The target is a YbaB/EbfC DNA-binding family protein from Actinomycetes.

Target sequence: MVNVMGQTPEDAMRILQERIDEAQRQAQGARDFVEALQKARITGHDSRSEIEVEVNSDGRMVNIEIDEQALEGSASDLEQAIMEAYADAGNNMREFVRQRATECYGDKVGLMRGYLDNLDATLGSLGR

Starting minibinder sequence: RRRRHRRRFDDEDDEERLLRRLSQLFTAVVVDNVAQLREDFPGVSPRLLRAAIAIFVAIMADEFREALAEIIE

Computed backbone of the complex, before any changes:
């Protein structure tokens, strides 16, 4: 026994290298998470499925599709349907982000809480 | 050498040197992985990249702390 735990300096470097190899496998999780969010395109729709909105992970609307049936109501009905679809897309993206974060970071996902809370608030405000 | 012996009179200085070398290794790993993230995702939003780096660094710091606990305690 050479130090507090009976470790030599060479043994300590080996133990650290093993932990670093594990942490580098978790570094792949960070890259996977960035790739997933950068590529993500998630849709939402209103209750009648007449409006479909597509958003990216920043919450920007990147596409909208409007069924002709949506045009049969008032302008106010159309406005409400669009806002509902946008809100639904935001909520679906929130779920995608949460699921992907858990998949990429596993038991360490709790360290992401501050970032995830901030993004969650942004995505939860869509269509408001 | 195959011999092992305890170094009784500079244990605190040896521990500080070991911690310094371990910290240098950890830092090199973090810097390399952050550089790789930037190269792998050109054009990623600065906000997402900063958040991913911050989360990655927090995870790596936790792994480093756990490694130190295994080595020293």

All structures and binding effects described here are computed predictions, not measurements.

The first mutant combines A51L, A58G and A67L in the binder's second helix. Ala51 rests against target Tyr115, Ala58 grazes target Leu111, and Ala67 contacts target Leu16 and Arg19. With these edits, the binder is predicted to hold the target much more firmly. The pose shifts: Leu51 reaches target Phe33, Tyr115, Leu116 and Leu119, Leu67 adds target Ile15, and Gly58 only brushes target Met112. The leucines probably cover hydrophobic surface that alanine is too short to reach, although no edit is tested alone. All three are carried forward.

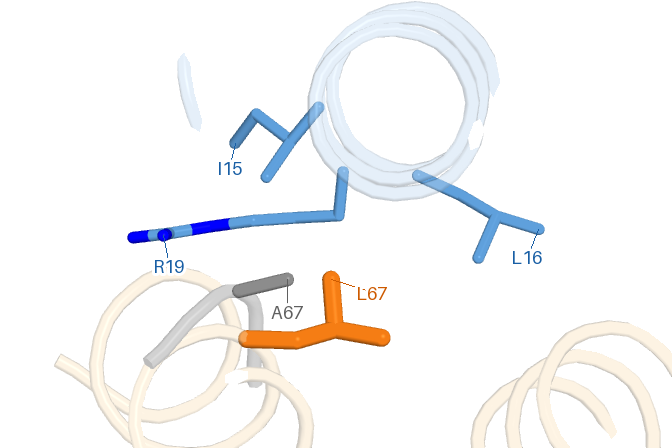
A67L beside target Ile15, Leu16 and Arg19, with the old side chain in gray, the new one in orange and target residues in blue. Here and below, any dashes link polar atoms that lie close in one sampled model; some don't hold up in repeat predictions, and the text doesn't count them.

D40G replaces an aspartate at the end of the binder's first helix that forms a salt bridge with target Arg31. For this mutant, the modelled interface binds better than that of the best design so far. Gly40 makes no lasting target contact, while binder Asn33 gains a hydrogen bond to target Gln24. The salt bridge is evidently dispensable, and glycine may ease the turn into the following loop. The edit is kept.

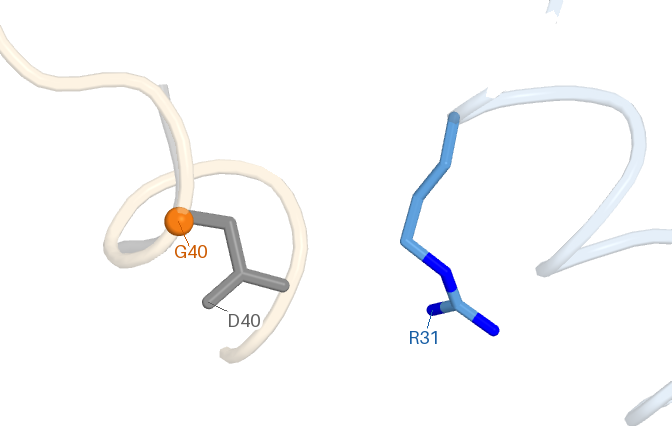
D40G with target Arg31.

The next mutant carries L22V, L37G and L51F. In the binder's first helix, Leu22 touches target Leu16 and Leu37 touches target Ala30 and Arg31; binder Leu51 lies against target Phe33 and Leu119. Predicted binding drops sharply, and the edits are discarded. No reliable pose emerges, so new contacts cannot be read. Trimming two leucines may remove needed packing, but the three effects cannot be separated.

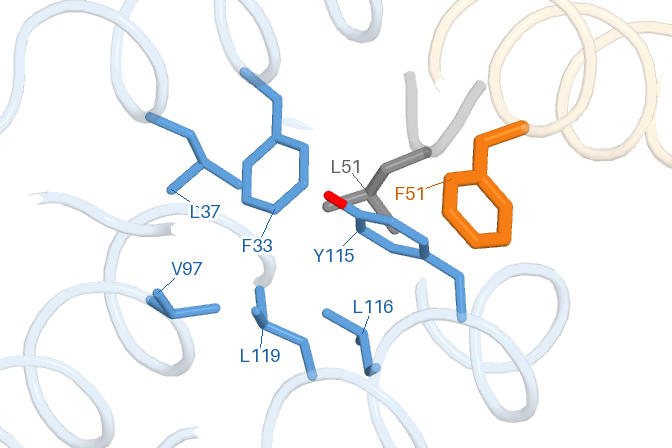
L51F among target Phe33, Leu37, Val97, Tyr115, Leu116 and Leu119.

L37R and R47E change binder Leu37, next to target Ala30 and Arg31, and binder Arg47, which lies against target Leu123. The computed result is a large loss relative to the best design so far, again without a dependable pose. Arginine at 37 would bring positive charge close to target Arg31. Like glycine, it also gives up the leucine's hydrophobic fit, a possible common cause, though the reversed charge at 47 may contribute.

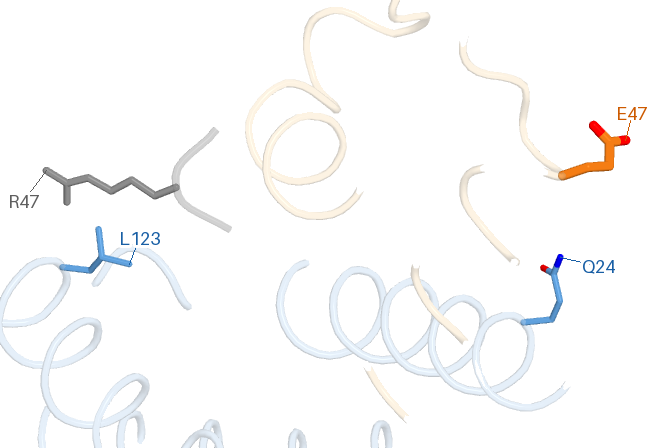
R47E laid onto the earlier design's pose, with target Gln24 and Leu123.

L49F enlarges a residue in the binder's second helix that only skims target Val34. As for this edit, the binder is expected to end up binding far worse. Phe49 finds no persistent partner on the target, and binder Phe26, Val44 and Ile55 lose contacts with target Arg19, Val34 and Leu116, respectively. The small contact at 49 does not explain so large a loss; the ring may disturb how the binder's own helices fit together.

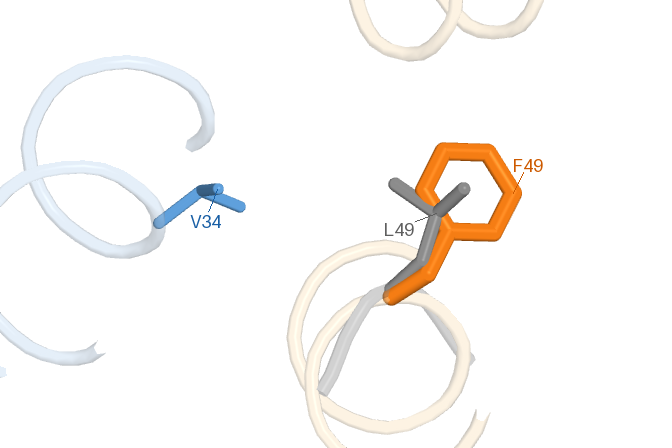
L49F with target Val34.

R47F and L51E alter binder Arg47, which touches target Leu123, and binder Leu51, which touches target Phe33 and Leu119. With this pair, the binder holds the target much less firmly in the model, and its placement is uncertain. Glutamate at 51 would bury a charge among hydrophobic side chains, a likely penalty, although R47F is not excluded as a cause.

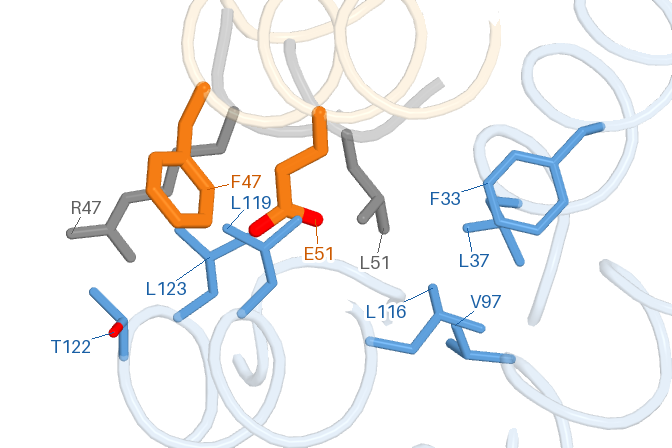
R47F and L51E laid onto the earlier design's pose, with target Phe33, Leu116, Leu119 and Leu123 among the residues drawn.

Another mutant joins L22Q, V44Y and I59L. Binder Leu22 contacts target Leu16, Val44 in the binder's loop contacts target Val34 and Gln38, and binder Ile59 contacts target Gln26, Tyr105 and Lys108. For this mutant, the interface is predicted to bind far worse. The binder adopts a different pose, with Gln22 at target Val34, Tyr44 hydrogen-bonded to target Gln7 and against Ala12, and Leu59 at target Ile20. A polar residue at 22 or a bulky ring at 44 may be incompatible with the earlier arrangement.

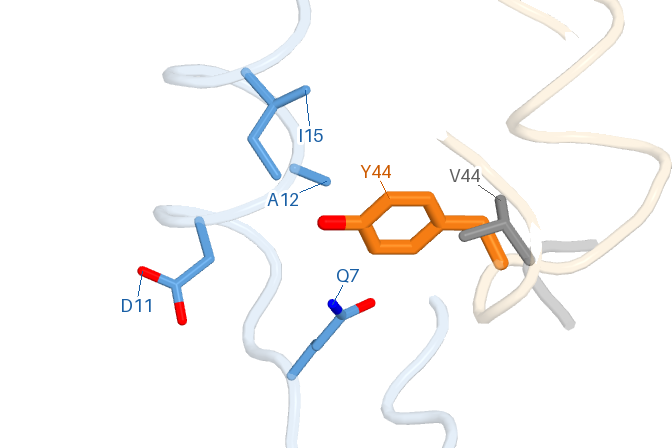
V44Y with target Gln7, Asp11, Ala12 and Ile15, the old binder laid onto the new pose.

F26E, L51F and E63P come next. Binder Phe26 leans on target Arg19, and binder Leu51 on target Phe33 and Leu119. Binder Glu63 forms salt bridges with target Arg19 and Lys108 while sitting near the like-charged target Glu22. Binding drops in the prediction. Glu26 contacts target Arg19 and Ile20, and Phe51 spreads across target Phe33, Val97, Tyr115, Leu116 and Leu119, so a ring can be accommodated there. Pro63 forms neither salt bridge, and binder Leu67 loses target Ile15 and Leu16. Lost charge pairing and a proline within the helix plausibly outweigh any added packing.

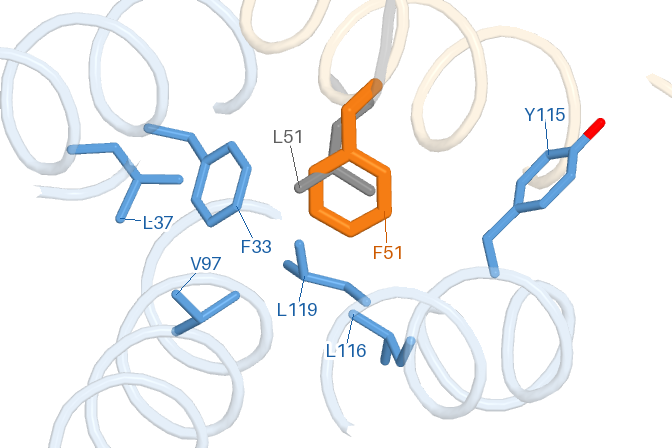
L51F with target Phe33, Leu37, Val97, Tyr115, Leu116 and Leu119.

E70M and I72V lie near the binder's C-terminus, where Glu70 touches target Ile15 and forms a salt bridge with target Arg19, and Ile72 brushes target Val4. The modelled result is a loss against the best design so far. Met70 only grazes Arg19 and the target's N-terminal residues, Val72 has no regular contact, and binder Leu67 again leaves target Ile15 and Leu16. Without a polar partner for Arg19 at 70, this end of the helix may be less well anchored.

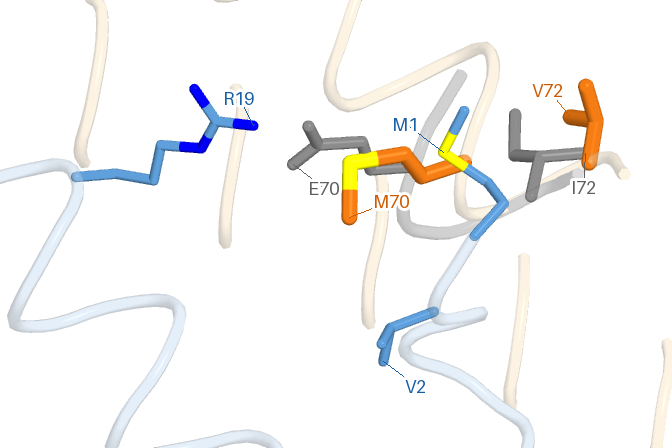
E70M and I72V with target Met1, Val2 and Arg19, the old binder laid onto the new pose.

A52L, D62E and E63S all fall in the binder's second helix. Ala52 sits against target Phe33 and makes a backbone hydrogen bond with target Tyr105, Asp62 touches target Leu111, and Glu63 pairs with target Arg19 and Lys108. As for these edits, the binder ends up with weaker predicted binding. In a different pose, Leu52 skims target Leu16, Glu62 has no consistent partner, and Ser63 hydrogen-bonds to target Gln24. Crowding at 52 and the missing salt bridges at 63 are both plausible causes.

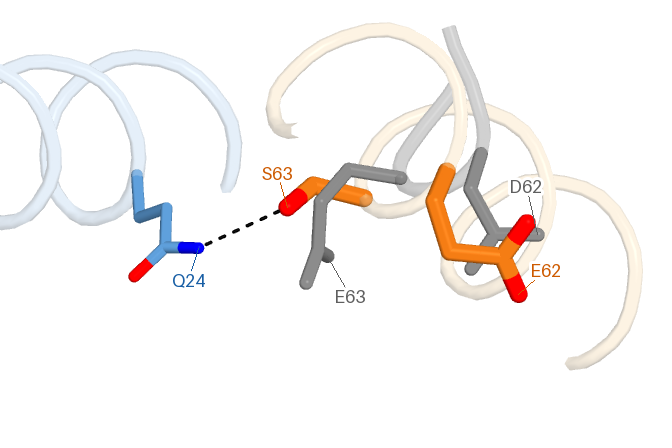
E63S and D62E with target Gln24, the old binder laid onto the new pose.

F41Y is paired with A52L. Phe41 in the binder's loop covers target Arg31, Val34 and Glu35, while binder Ala52 adjoins target Phe33 and Tyr105. With these edits, the binder is predicted to hold the target about as firmly, and they are not adopted. The pose is different, however: Tyr41 contacts target Ile15 and hydrogen-bonds to target Glu18, and Leu52 meets target Ala12 and Ile15. Both A52L mutants relocate, suggesting that the earlier pose has little room at 52.

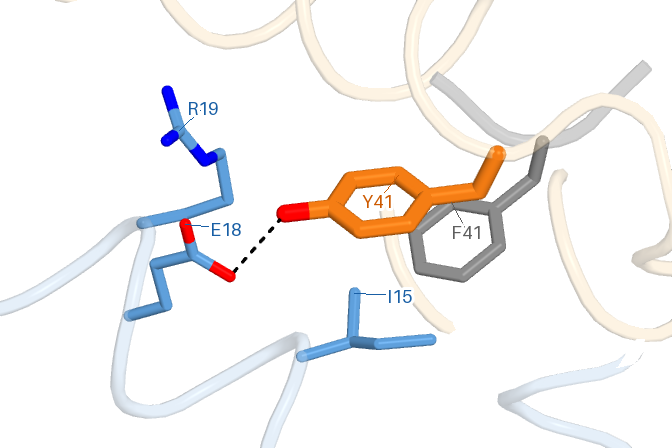
F41Y with target Ile15, Glu18 and Arg19, the old binder laid onto the new pose.

L51E and M60V replace binder Leu51, against target Phe33 and Leu119, and binder Met60, against target Ala23 and Gln26. For this mutant, the computed interface binds far worse, and no trustworthy pose is found. Both mutants containing Glu51 behave this way, which supports the inference that this hydrophobic patch rejects a charge. The shorter, branched valine at 60 may add to the loss.

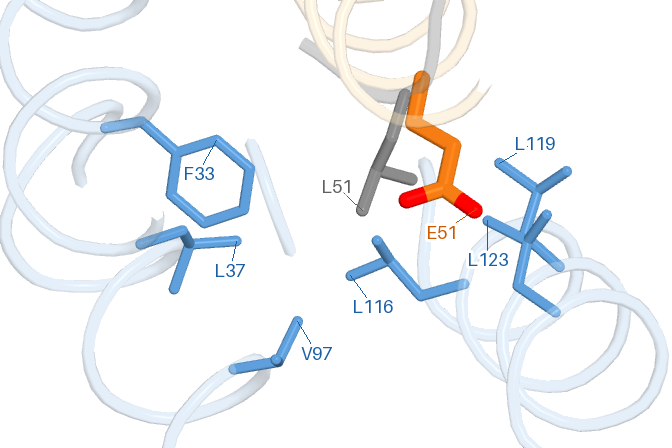
L51E laid onto the earlier design's pose, with target Phe33, Leu37, Val97, Leu116, Leu119 and Leu123.

E63K alone reverses the charge of the binder residue that bridges target Arg19 and Lys108 near target Glu22. Modelled binding falls steeply. Lys63 makes only glancing contact with target Glu22, Gln26 and Lys108. Binder Glu66 also loses its salt bridge to target Arg19, and binder Asn33 its hydrogen bond to target Gln24. The two basic target residues appear to matter more than Glu22, making this a site for negative charge.

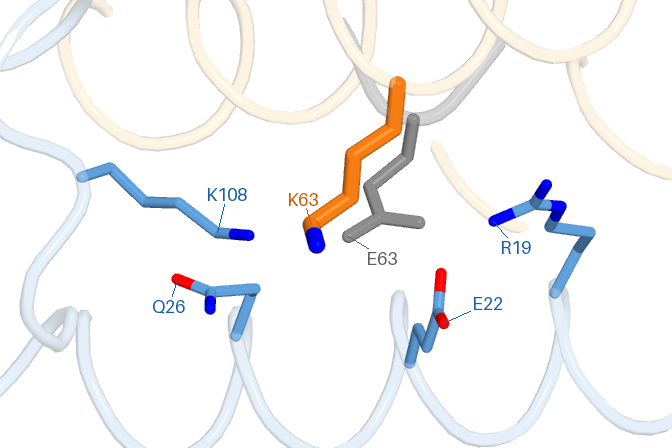
E63K with target Arg19, Glu22, Gln26 and Lys108.

F56Y and E70Q change binder Phe56, which rests on target Gln26 and Ala27, and binder Glu70, which contacts target Ile15 and pairs with target Arg19. The predicted result is a gain over the best design so far. Tyr56 retains the ring's contacts and adds a hydrogen bond to the backbone of target Ala23. Gln70 keeps target Ile15, hydrogen-bonds to target Arg19 and makes a backbone hydrogen bond with target Gln7. Binder Leu51 also picks up target Tyr115 and Thr122. Adding hydrogen bonds while preserving shape probably helps, and the contrast with Met70 suggests that 70 needs polarity more than charge. Both edits are carried forward, with their separate shares unknown.

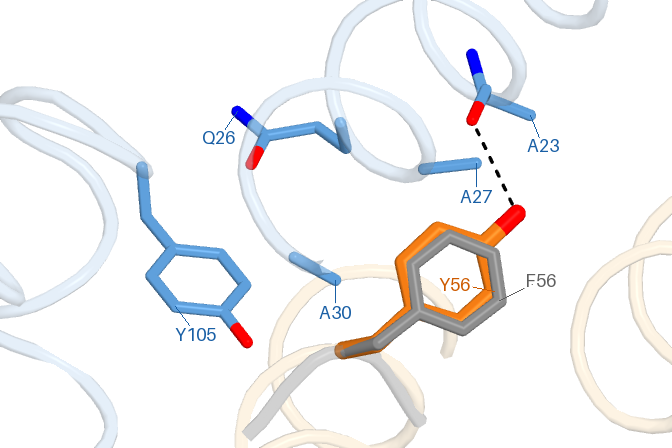
F56Y with target Ala23, Gln26, Ala27, Ala30 and Tyr105.

N33S and I55L affect binder Asn33, which hydrogen-bonds to target Gln24 and touches target Ala27, and binder Ile55, which contacts target Phe33 and Tyr105. As for this pair, the binder is expected to bind far worse. Ser33 loses the hydrogen bond and scarcely reaches Ala27. Leu55 adds target Met112 and Leu116, but binder Leu67 loses target Leu16 and binder Gln70 its bond to target Gln7. Serine may be too short, or leucine's different branching may displace the helix despite its wider reach.

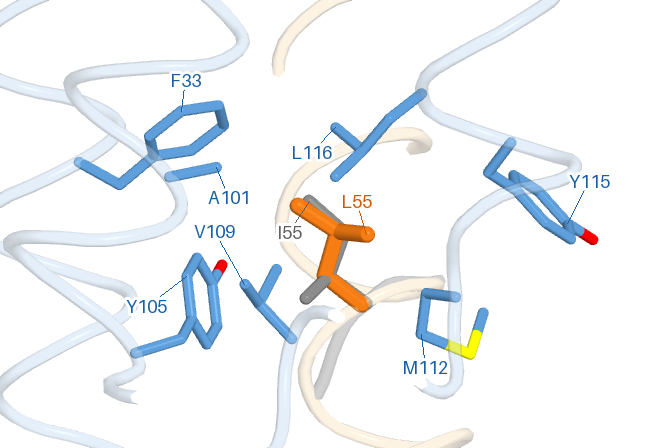
I55L with target Phe33, Tyr105, Met112 and Leu116 among the residues drawn.

I55L, Y56V and E63Q are combined in the binder's second helix. Ile55 touches target Phe33 and Tyr105, Tyr56 bonds to the target Ala23 backbone and covers Gln26 and Ala27, and Glu63 pairs with target Arg19 and Lys108. With these edits, the binder's predicted hold is much weaker, and no credible pose results. Losing the ring, its hydrogen bond and the charge at 63 could each contribute, as could Leu55.

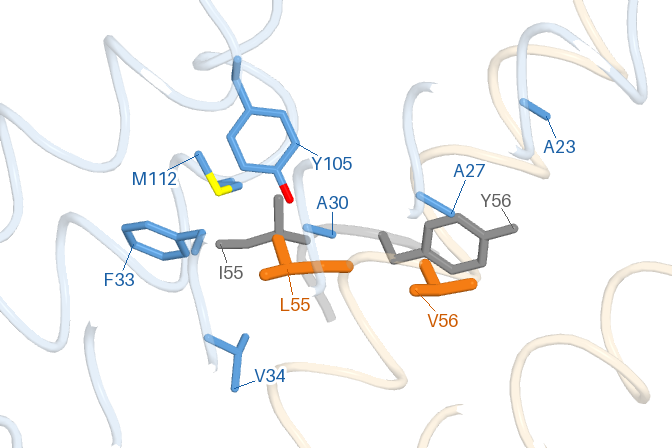
I55L and Y56V with target Ala23, Ala27, Phe33 and Tyr105 among the residues drawn.

The best design overall carries D40G, A51L, F56Y, A58G, A67L and E70Q. It is predicted to bind far better than the starting design, with a confidently modelled interface.

Final sequence: RRRRHRRRFDDEDDEERLLRRLSQLFTAVVVDNVAQLREGFPGVSPRLLRLAIAIYVGIMADEFRELLAQIIE

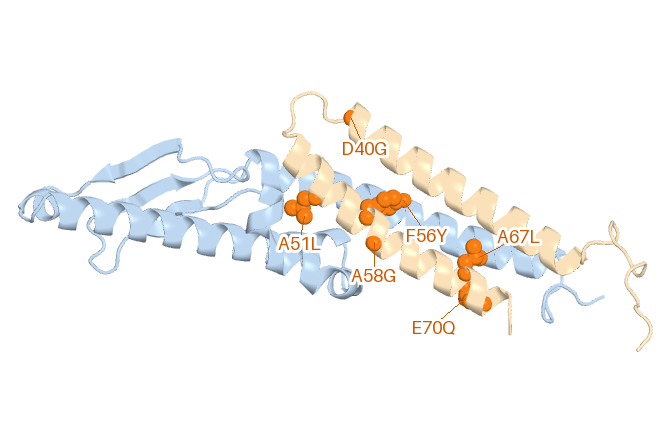
The final complex, with the target in pale blue, the binder in pale orange and side chains that differ from the start as orange spheres.

The predictions favor a binder that covers two hydrophobic areas of this target: leucine at binder position 51 against target Phe33, Tyr115 and Leu119, and leucine at 67 against target Ile15 and Leu16. Between them, they favor glutamate at 63 to pair with target Arg19 and Lys108, supported by binder Asp62 and Glu66. Tyrosine at 56 and glutamine at 70 together supply hydrogen bonds without sacrificing packing, while glycine at 40 is preferred to a salt bridge with target Arg31.

The predictions also favor retaining binder Leu22, Asn33, Leu37, Arg47, Ala52 and Ile55, although these are changed only in combination with other edits. The clearest things to avoid are lysine at 63 and phenylalanine at 49, each a large predicted loss on its own. Charge at 51 and any other tested replacement of Glu63 also accompany weaker modelled binding.